# Designing a nanobody against UPF0122 protein CVV56_07550

The starting design was a nanobody modelled against UPF0122 protein CVV56_07550, from the Terrabacteria group, where it sat mainly on the first helix and a nearby turn. All structures and outcomes here are model predictions rather than experimental results.

Target sequence (possibly one domain): MDKDLDKKIRIHQLYDLYGALLTEKQKTAFEYYYLDDYSLSEIAEILKVSRNAIHEQITIAATYLEDYEHKLGLLSNREKLSKLIEKFKKLSNHNDDLLAFIHELEIME

Starting nanobody: QVQLVETGGGLVQPGGSLRLSCTASGFTVIRYIMTWYRQAPGKQRELVAVIYPGSNRTNYTDSVRGRFTISRDNTKNMVYLQMNSLKPEDTAVYYCNVYGYDSWGQGTQVTVSS

Predicted complex (target, then binder):
Amino acid sequence: MDKDLDKKIRIHQLYDLYGALLTEKQKTAFEYYYLDDYSLSEIAEILKVSRNAIHEQITIAATYLEDYEHKLGLLSNREKLSKLIEKFKKLSNHNDDLLAFIHELEIME
Amino acid sequence: QVQLVETGGGLVQPGGSLRLSCTASGFTVIRYIMTWYRQAPGKQRELVAVIYPGSNRTNYTDSVRGRFTISRDNTKNMVYLQMNSLKPEDTAVYYCNVYGYDSWGQGTQVTVSS
């Protein structure tokens, strides 16, 4: 059973970026577990399949999401951009043009 | 400057309730993953509740699920933690933060004692 909120947060971020690439079947059990905070047993009862089948489905979906991130790096690049924006905010004291540019970058998300 | 100010802590009996507030400045809470952490004496700070941007979806640790509710008010730029059915093991200093941000407010003390 996943006890680490940090892992759930990462998976939520990956789903935000790549979830459209999953099949509907992959999404259903995954969304109950990671997004709606249901237990594996609750999901198994709702979907009328075994707990092991649910665990397998959400593991496969999470593996696809991690593989997409390994290949595409959108989350990693978002984190790098966020750090650069924060750095340049500190450097942009009294520079209106740079501050306006930084605000445009922040809005693009 | 990014600042987070936690309020609403206090002394409460087991089974009681408290509502913690987090006032944010220097950024807008709607755009970030907002969290509540707690730290009991002598223990590491632990993440207890999460609210995600856009969807208002939430996650909780097992020890607080069903008892605590994280929410936010985007117009006031505030985040809340409603704590019900409090237990002595919930005694801690509670901090709100942006997930991944490494600067902390003073927190607010919650003490659950008979």

Numbering is sequential along each chain, not by an antibody scheme. The binder's framework Leu47, CDR2 Val50 and Tyr52, and CDR3 Tyr99 covered a nonpolar patch around target Leu5 and Ile9, while CDR1 Ile33 rested on target Gln13. Binder Arg57, Asn59 and Arg65 made polar contacts with the acidic turn spanning target Tyr34 to Asp37. Every edit below was made in the binder.

Trial 1. Arg31Pro + Tyr52Gly + Asn59Leu changed CDR1 and CDR2. Arg31 had no stable partner, Tyr52 lay against target Ile9 and His12, and Asn59 hydrogen-bonded to target Asp37 and the Tyr34 backbone. The calculation strongly disfavored the variant. It could not be placed reliably, plausibly because glycine removed a packing surface and leucine's side chain cannot hydrogen-bond.

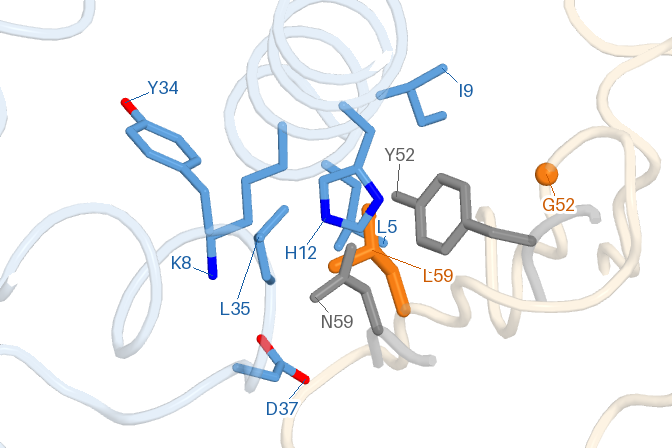
Asn59Leu and Tyr52Gly near target Ile9, His12, Tyr34 and Asp37, with old side chains gray, new ones orange and target residues blue. Dashes in these pictures mark polar contacts in a single prediction; some don't hold up in repeat predictions, and the text doesn't count them.

Trial 2. Tyr52Asn + Arg57Lys replaced the ring on target Ile9 and His12 and the arginine that touched target Leu35 and salt-bridged Asp36. Computed binding fell sharply, and the pose became uncertain. Lysine kept the positive charge, so the loss of aromatic packing may have mattered more.

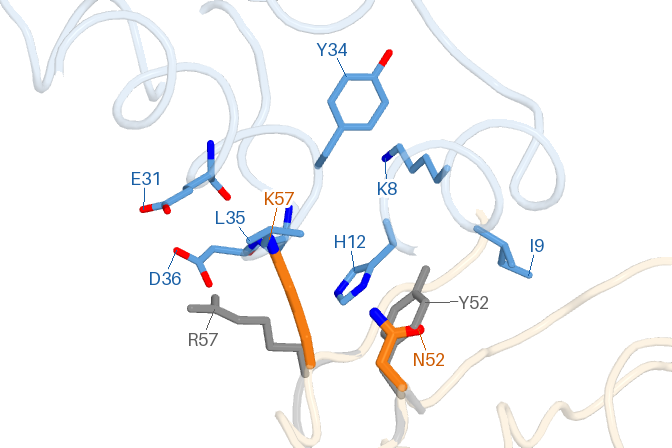
Tyr52Asn and Arg57Lys, overlaid on the starting pose, near target His12, Leu35 and Asp36.

Trial 3. Val50Arg + Asn59Gly altered two CDR2 residues that touched target Leu5; Val50 also met Ile9, and Asn59 bonded to the turn. This pair scored far below the start, without a dependable pose. A long, charged arginine probably suited the nonpolar patch poorly, and glycine had no amide side chain to offer the turn.

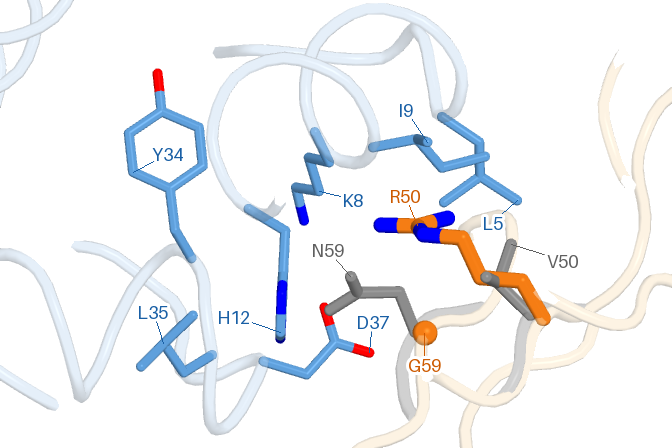
Val50Arg and Asn59Gly, overlaid on the starting pose, near target Leu5, Ile9 and Asp37.

Trial 4. Arg31His + Ile33Arg changed an unengaged CDR1 position and the residue resting on target Gln13. The variant was heavily disfavored by the calculation, which found no convincing placement. Arg33 was the likelier cause, since it brought positive charge near target Arg10.

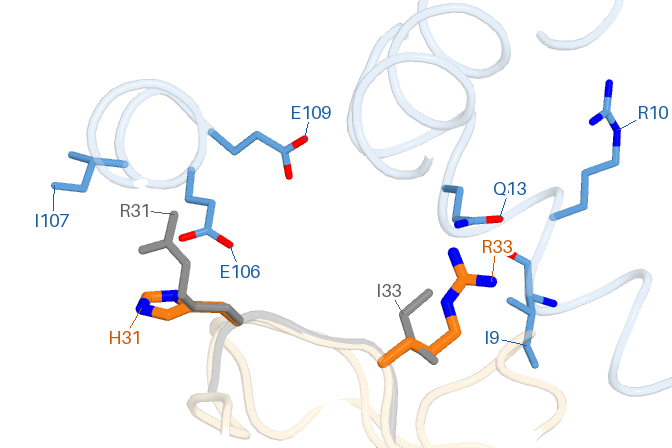
Arg31His and Ile33Arg, overlaid on the starting pose, near target Arg10, Gln13 and Glu106.

Trial 5. Arg31Tyr + Tyr99Ala + Tyr101Val reached into CDR3. Arg31 was unengaged, Tyr99 hydrogen-bonded to target Asp6 and lay against Ile9, and Tyr101 grazed target Glu86. Computed binding went far down. No clear pose emerged, perhaps because alanine supplied neither the ring nor the hydroxyl of Tyr99.

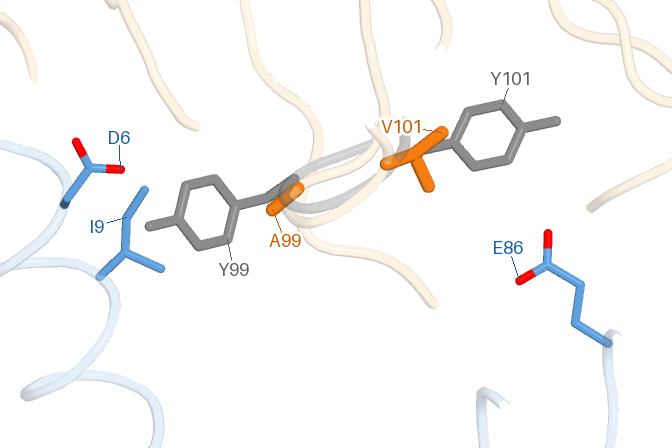
Tyr99Ala and Tyr101Val, overlaid on the starting pose, near target Asp6, Ile9 and Glu86.

Trial 6. Ile33Gln put an amide in place of the hydrocarbon touching target Gln13. It scored below the start. The pose was too uncertain for its contacts to explain why.

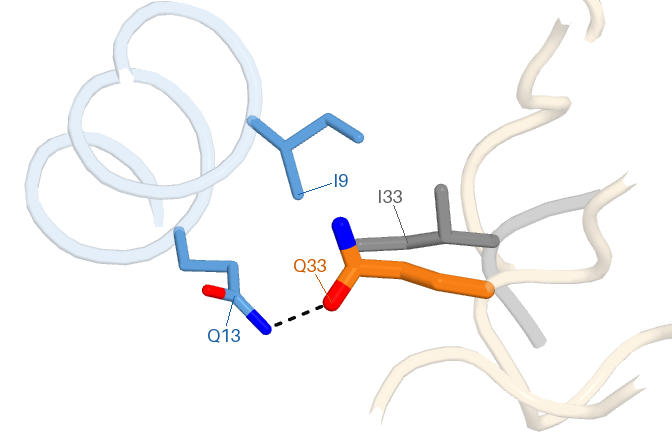
Ile33Gln beside target Ile9 and Gln13.

Trial 7. Ile33Leu + Tyr52Asn + Arg57Phe replaced side chains touching target Gln13, Ile9, His12, Leu35 and Asp36. Computed binding was about unchanged, and the start remained the best design so far. The nanobody, however, had moved: Leu33 met target Ile60, Thr63 and Tyr64, Asn52 hydrogen-bonded to Asp67, and Phe57 lay on Thr63 and Glu66. The tie therefore did not show that the original site tolerated these edits.

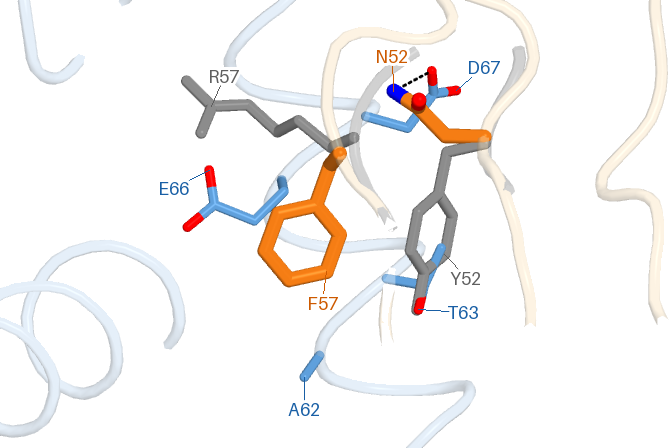
Arg57Phe and Tyr52Asn near target Thr63, Glu66 and Asp67, with the old binder overlaid on the new pose.

Trial 8. Ile33Asp introduced a short acid where isoleucine had leaned on target Gln13. The calculation showed no real preference, and the edit was not kept. Asp33 hydrogen-bonded to Gln13, but binder Asn59 lost its bond to the target Tyr34 backbone and binder Tyr60 its bond to Asp37, so gains and losses may have cancelled.

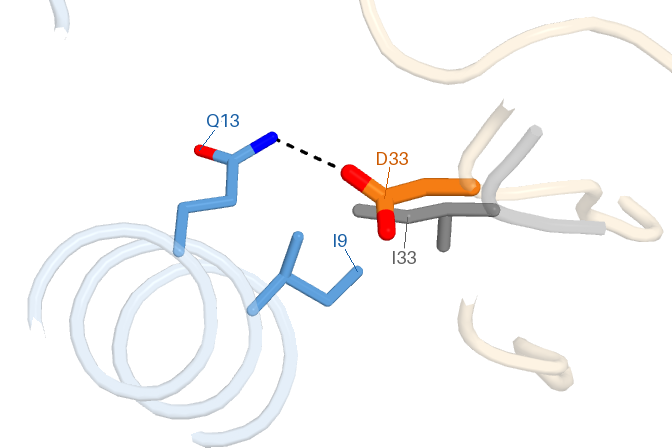
Ile33Asp beside target Ile9 and Gln13.

Trial 9. Tyr99Pro + Tyr101Phe replaced the CDR3 tyrosine on target Asp6 and Ile9 and the one brushing Glu86. The result scored far below the start and had no trustworthy pose. As in trial 5, losing Tyr99 was a likely cause, and proline may also have distorted the loop.

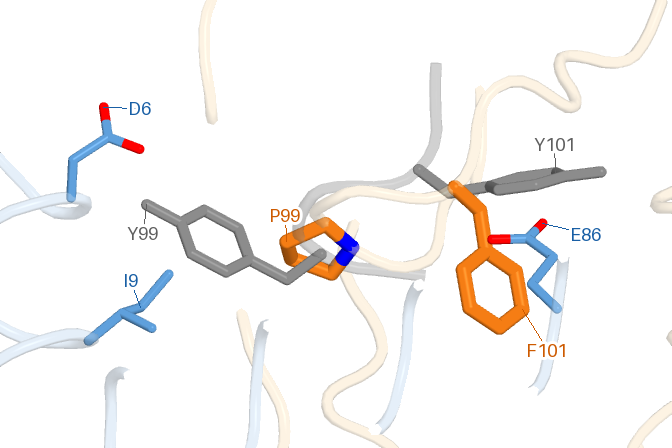
Tyr99Pro and Tyr101Phe, overlaid on the starting pose, near target Asp6, Ile9 and Glu86.

Trial 10. Tyr52Ile + Asn59Arg changed the ring on target Ile9 and His12 and the amide that reached past Lys8 to the turn. Computed binding dropped steeply, leaving the placement unresolved. Isoleucine may have been a poor substitute for a flat ring, and target Lys8 may have repelled the arginine.

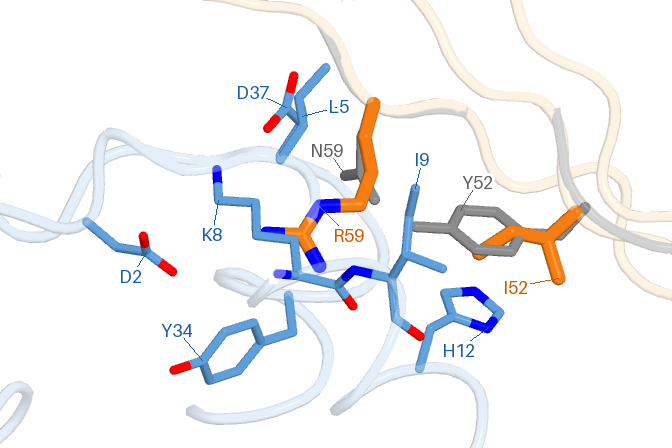
Tyr52Ile and Asn59Arg, overlaid on the starting pose, near target Lys8, Ile9, His12 and Asp37.

Trial 11. Arg31His + Ile33Tyr + Arg57Tyr altered the unengaged position, the contact with target Gln13 and the salt bridge to Asp36. The variant scored about level with the start and was not kept. In a shifted pose, Tyr33 packed on target Ile9 and hydrogen-bonded to His12 and the Gln13 backbone, while Tyr57 bonded to the backbone of Tyr34 and Leu35. His31 remained free. Binder Tyr52 left Ile9 and Asn59 lost its bonds to the turn, apparently offsetting the gains.

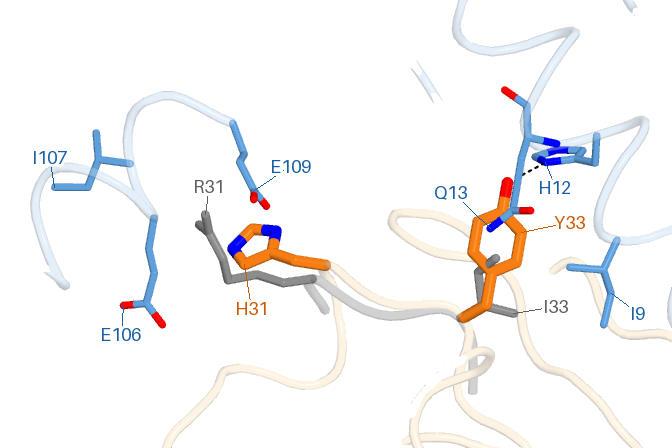
Ile33Tyr and Arg31His near target Ile9, His12, Gln13 and Glu106.

Trial 12. Ile33Gln + Tyr101Trp changed the contact with target Gln13 and enlarged the ring that grazed Glu86. The calculation favored this pair, which became the best design so far. Gln33 hydrogen-bonded to Gln13, while Trp101 lay against Glu86 and bonded to the side chain and backbone of target Ser82. Binder Val2 and Gly26 also reached target Lys89, and binder Tyr32 reached Glu106, although some bonds to Asp37 were lost. Because Ile33Gln alone had been disfavored, the broad indole probably drove the gain, though it was not tested alone.

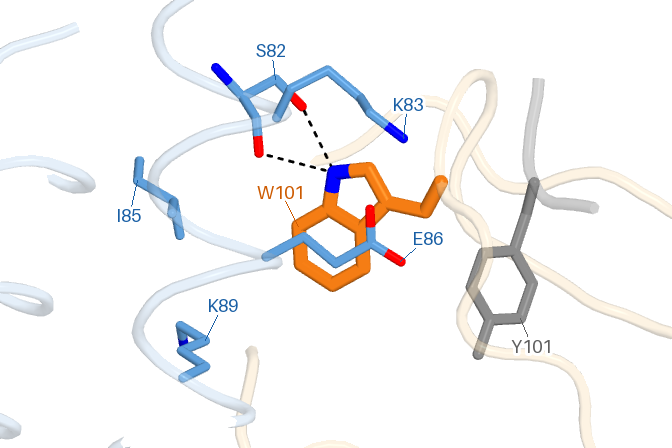
Tyr101Trp among target Ser82, Ile85, Glu86 and Lys89.

Trial 13. Arg31Ala + Tyr32Lys was made on that new design, where Arg31 touched target Ile107 and Tyr32 packed against and hydrogen-bonded to Glu106. Computed binding went down. Ala31 had no lasting partner, Lys32 only skimmed Glu106, and binder Trp101 lost its bond to the Ser82 backbone. The edits seemed to give up contacts without securing a salt bridge in return.

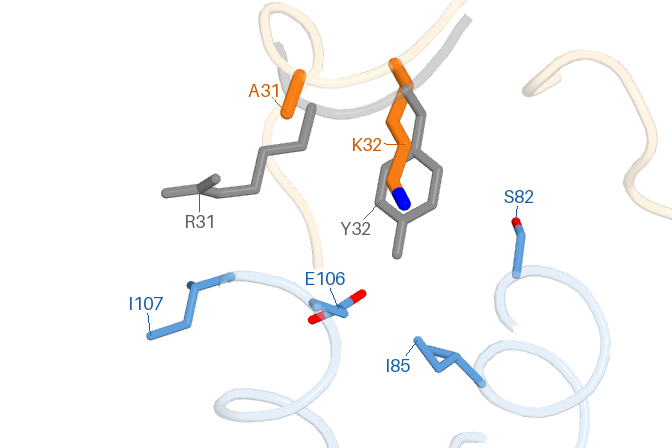
Tyr32Lys and Arg31Ala near target Glu106 and Ile107.

Trial 14. Gly26Asp + Arg31Ala changed the CDR1 glycine whose backbone bonded to target Lys89 and the arginine on Ile107. Computed binding held about steady, and neither edit was kept. Asp26 preserved the backbone bond and touched target Leu99, while Ala31 made no contact. The new acid formed no salt bridge, which may explain the lack of gain.

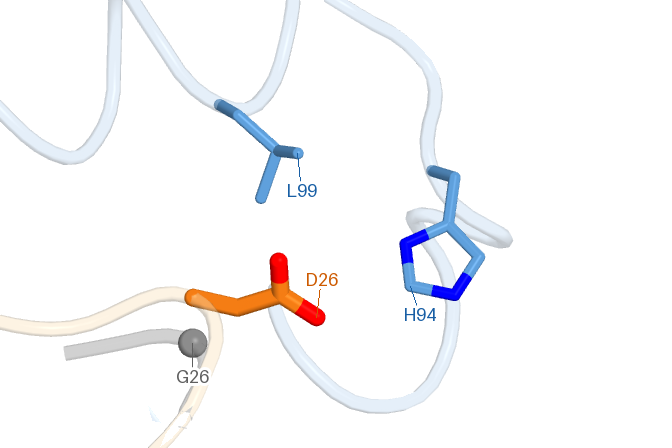
Gly26Asp near target His94 and Leu99.

Trial 15. Gly100Asn added a side chain to a CDR3 residue whose backbone hydrogen-bonded to target Lys83. It scored above the best design so far and was carried forward. Asn100 made the same backbone bond, so the contacts did not explain the gain; replacing glycine may have stiffened the loop.

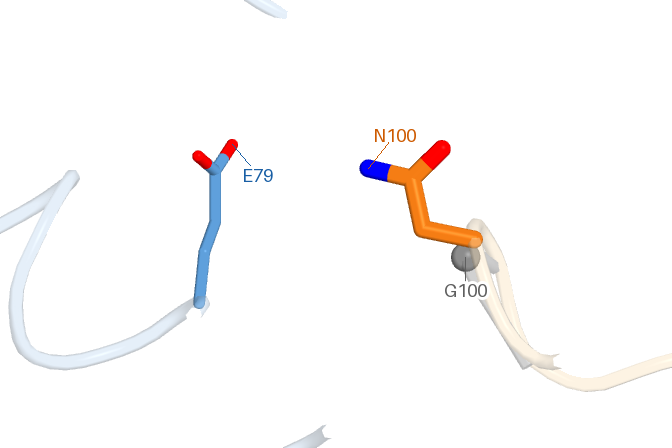
Gly100Asn near target Glu79.

Trial 16. Tyr52Phe + Trp101Tyr removed the hydroxyl from the ring on target Ile9 and His12 and reverted the indole at Ser82 and Glu86. The calculation strongly disfavored the pair. Phe52 kept its packing, but Tyr101 retained only the Glu86 contact, and binder Asp102 lost its backbone bond to target Lys90. This pointed again to tryptophan, without excluding a role for the Tyr52 hydroxyl.

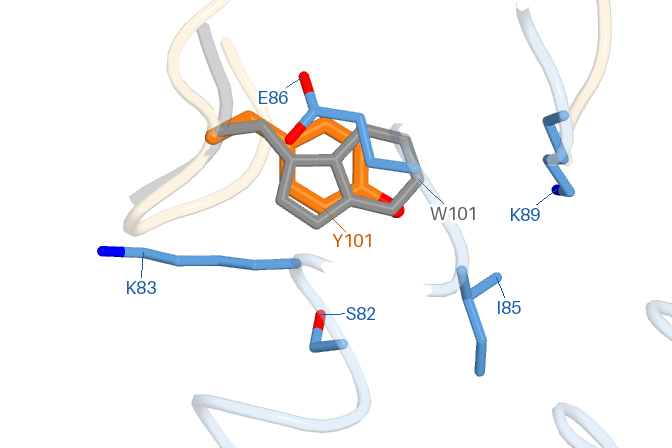
Trp101Tyr among target Ser82, Ile85, Glu86 and Lys89.

Trial 17. Phe27Arg replaced a CDR1 ring that only brushed target Lys89. Computed binding went down a long way. Arg27 salt-bridged target Glu106 but sat close to the like charge of Lys89, and backbone bonds from binder Gly26 and Asp102 disappeared. Repulsion probably contributed, as may the loss of a phenylalanine that commonly supports CDR1.

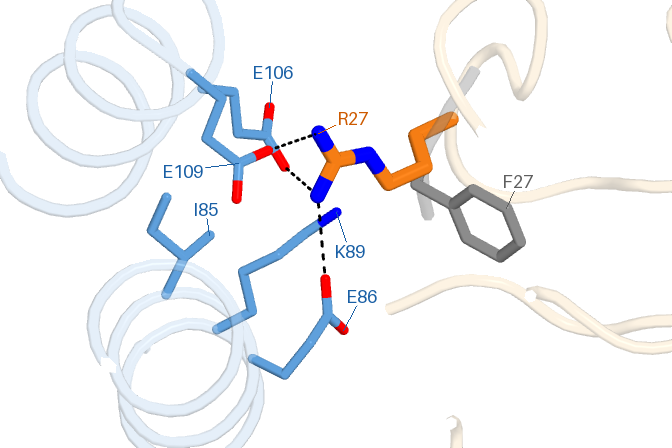
Phe27Arg near target Lys89, Glu106 and Glu109.

Trial 18. Gly26Asp + Arg31Ala + Tyr32Lys was made on the design carrying Asn100. Gly26 bonded to target Lys89, Arg31 to the Glu106 backbone while touching Ile107, and Tyr32 to Glu106. The combination was favored by the calculation and was kept. Asp26 now salt-bridged Lys89, Lys32 salt-bridged Glu106 and Glu109, and Ala31 stayed free. Binder Thr28 gained hydrogen bonds to both Lys89 and Glu106. Matching both signs of charge probably helped, but trials 13 and 14 lacked Asn100, so its influence could not be separated.

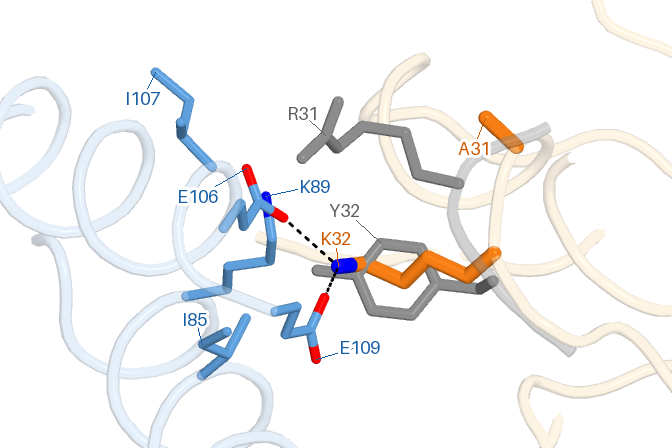
Tyr32Lys and Arg31Ala near target Glu106, Ile107 and Glu109.

The overall best design came from trial 18 and carried Gly26Asp + Arg31Ala + Tyr32Lys + Ile33Gln + Gly100Asn + Tyr101Trp. It scored far above the start, with a confidently predicted interface.

Final nanobody: QVQLVETGGGLVQPGGSLRLSCTASDFTVIAKQMTWYRQAPGKQRELVAVIYPGSNRTNYTDSVRGRFTISRDNTKNMVYLQMNSLKPEDTAVYYCNVYNWDSWGQGTQVTVSS

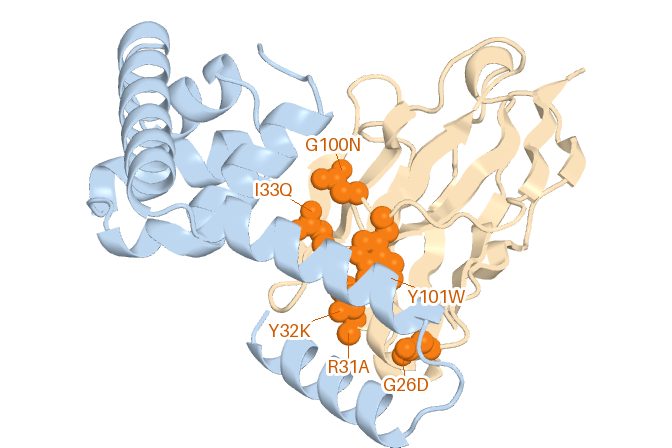
The whole final complex, with the target pale blue, the binder pale orange and side chains that differ from the start as orange spheres.

For this target, the predictions favored a binder spanning two regions. At the first helix and turn, they favored nonpolar Leu47 and Val50 and aromatic Tyr52 and Tyr99 around target Ile9, with Arg57 and Asn59 supplying charge and hydrogen bonds to the turn. Most of the evidence for these came from combined edits. At the C-terminal region, they favored Trp101 against target Ser82, Ile85, Glu86 and Lys89, with Asn100 beside it. In CDR1, they favored an acid at 26 facing target Lys89 together with a base at 32 facing Glu106 and Glu109. Position 33 depended on context, and position 31 needed no direct contact.

The predictions argued against stripping the rings from 52, 99 or 101, placing arginine at 27, 33, 50 or 59, and adding a salt bridge at the cost of a neighboring like charge.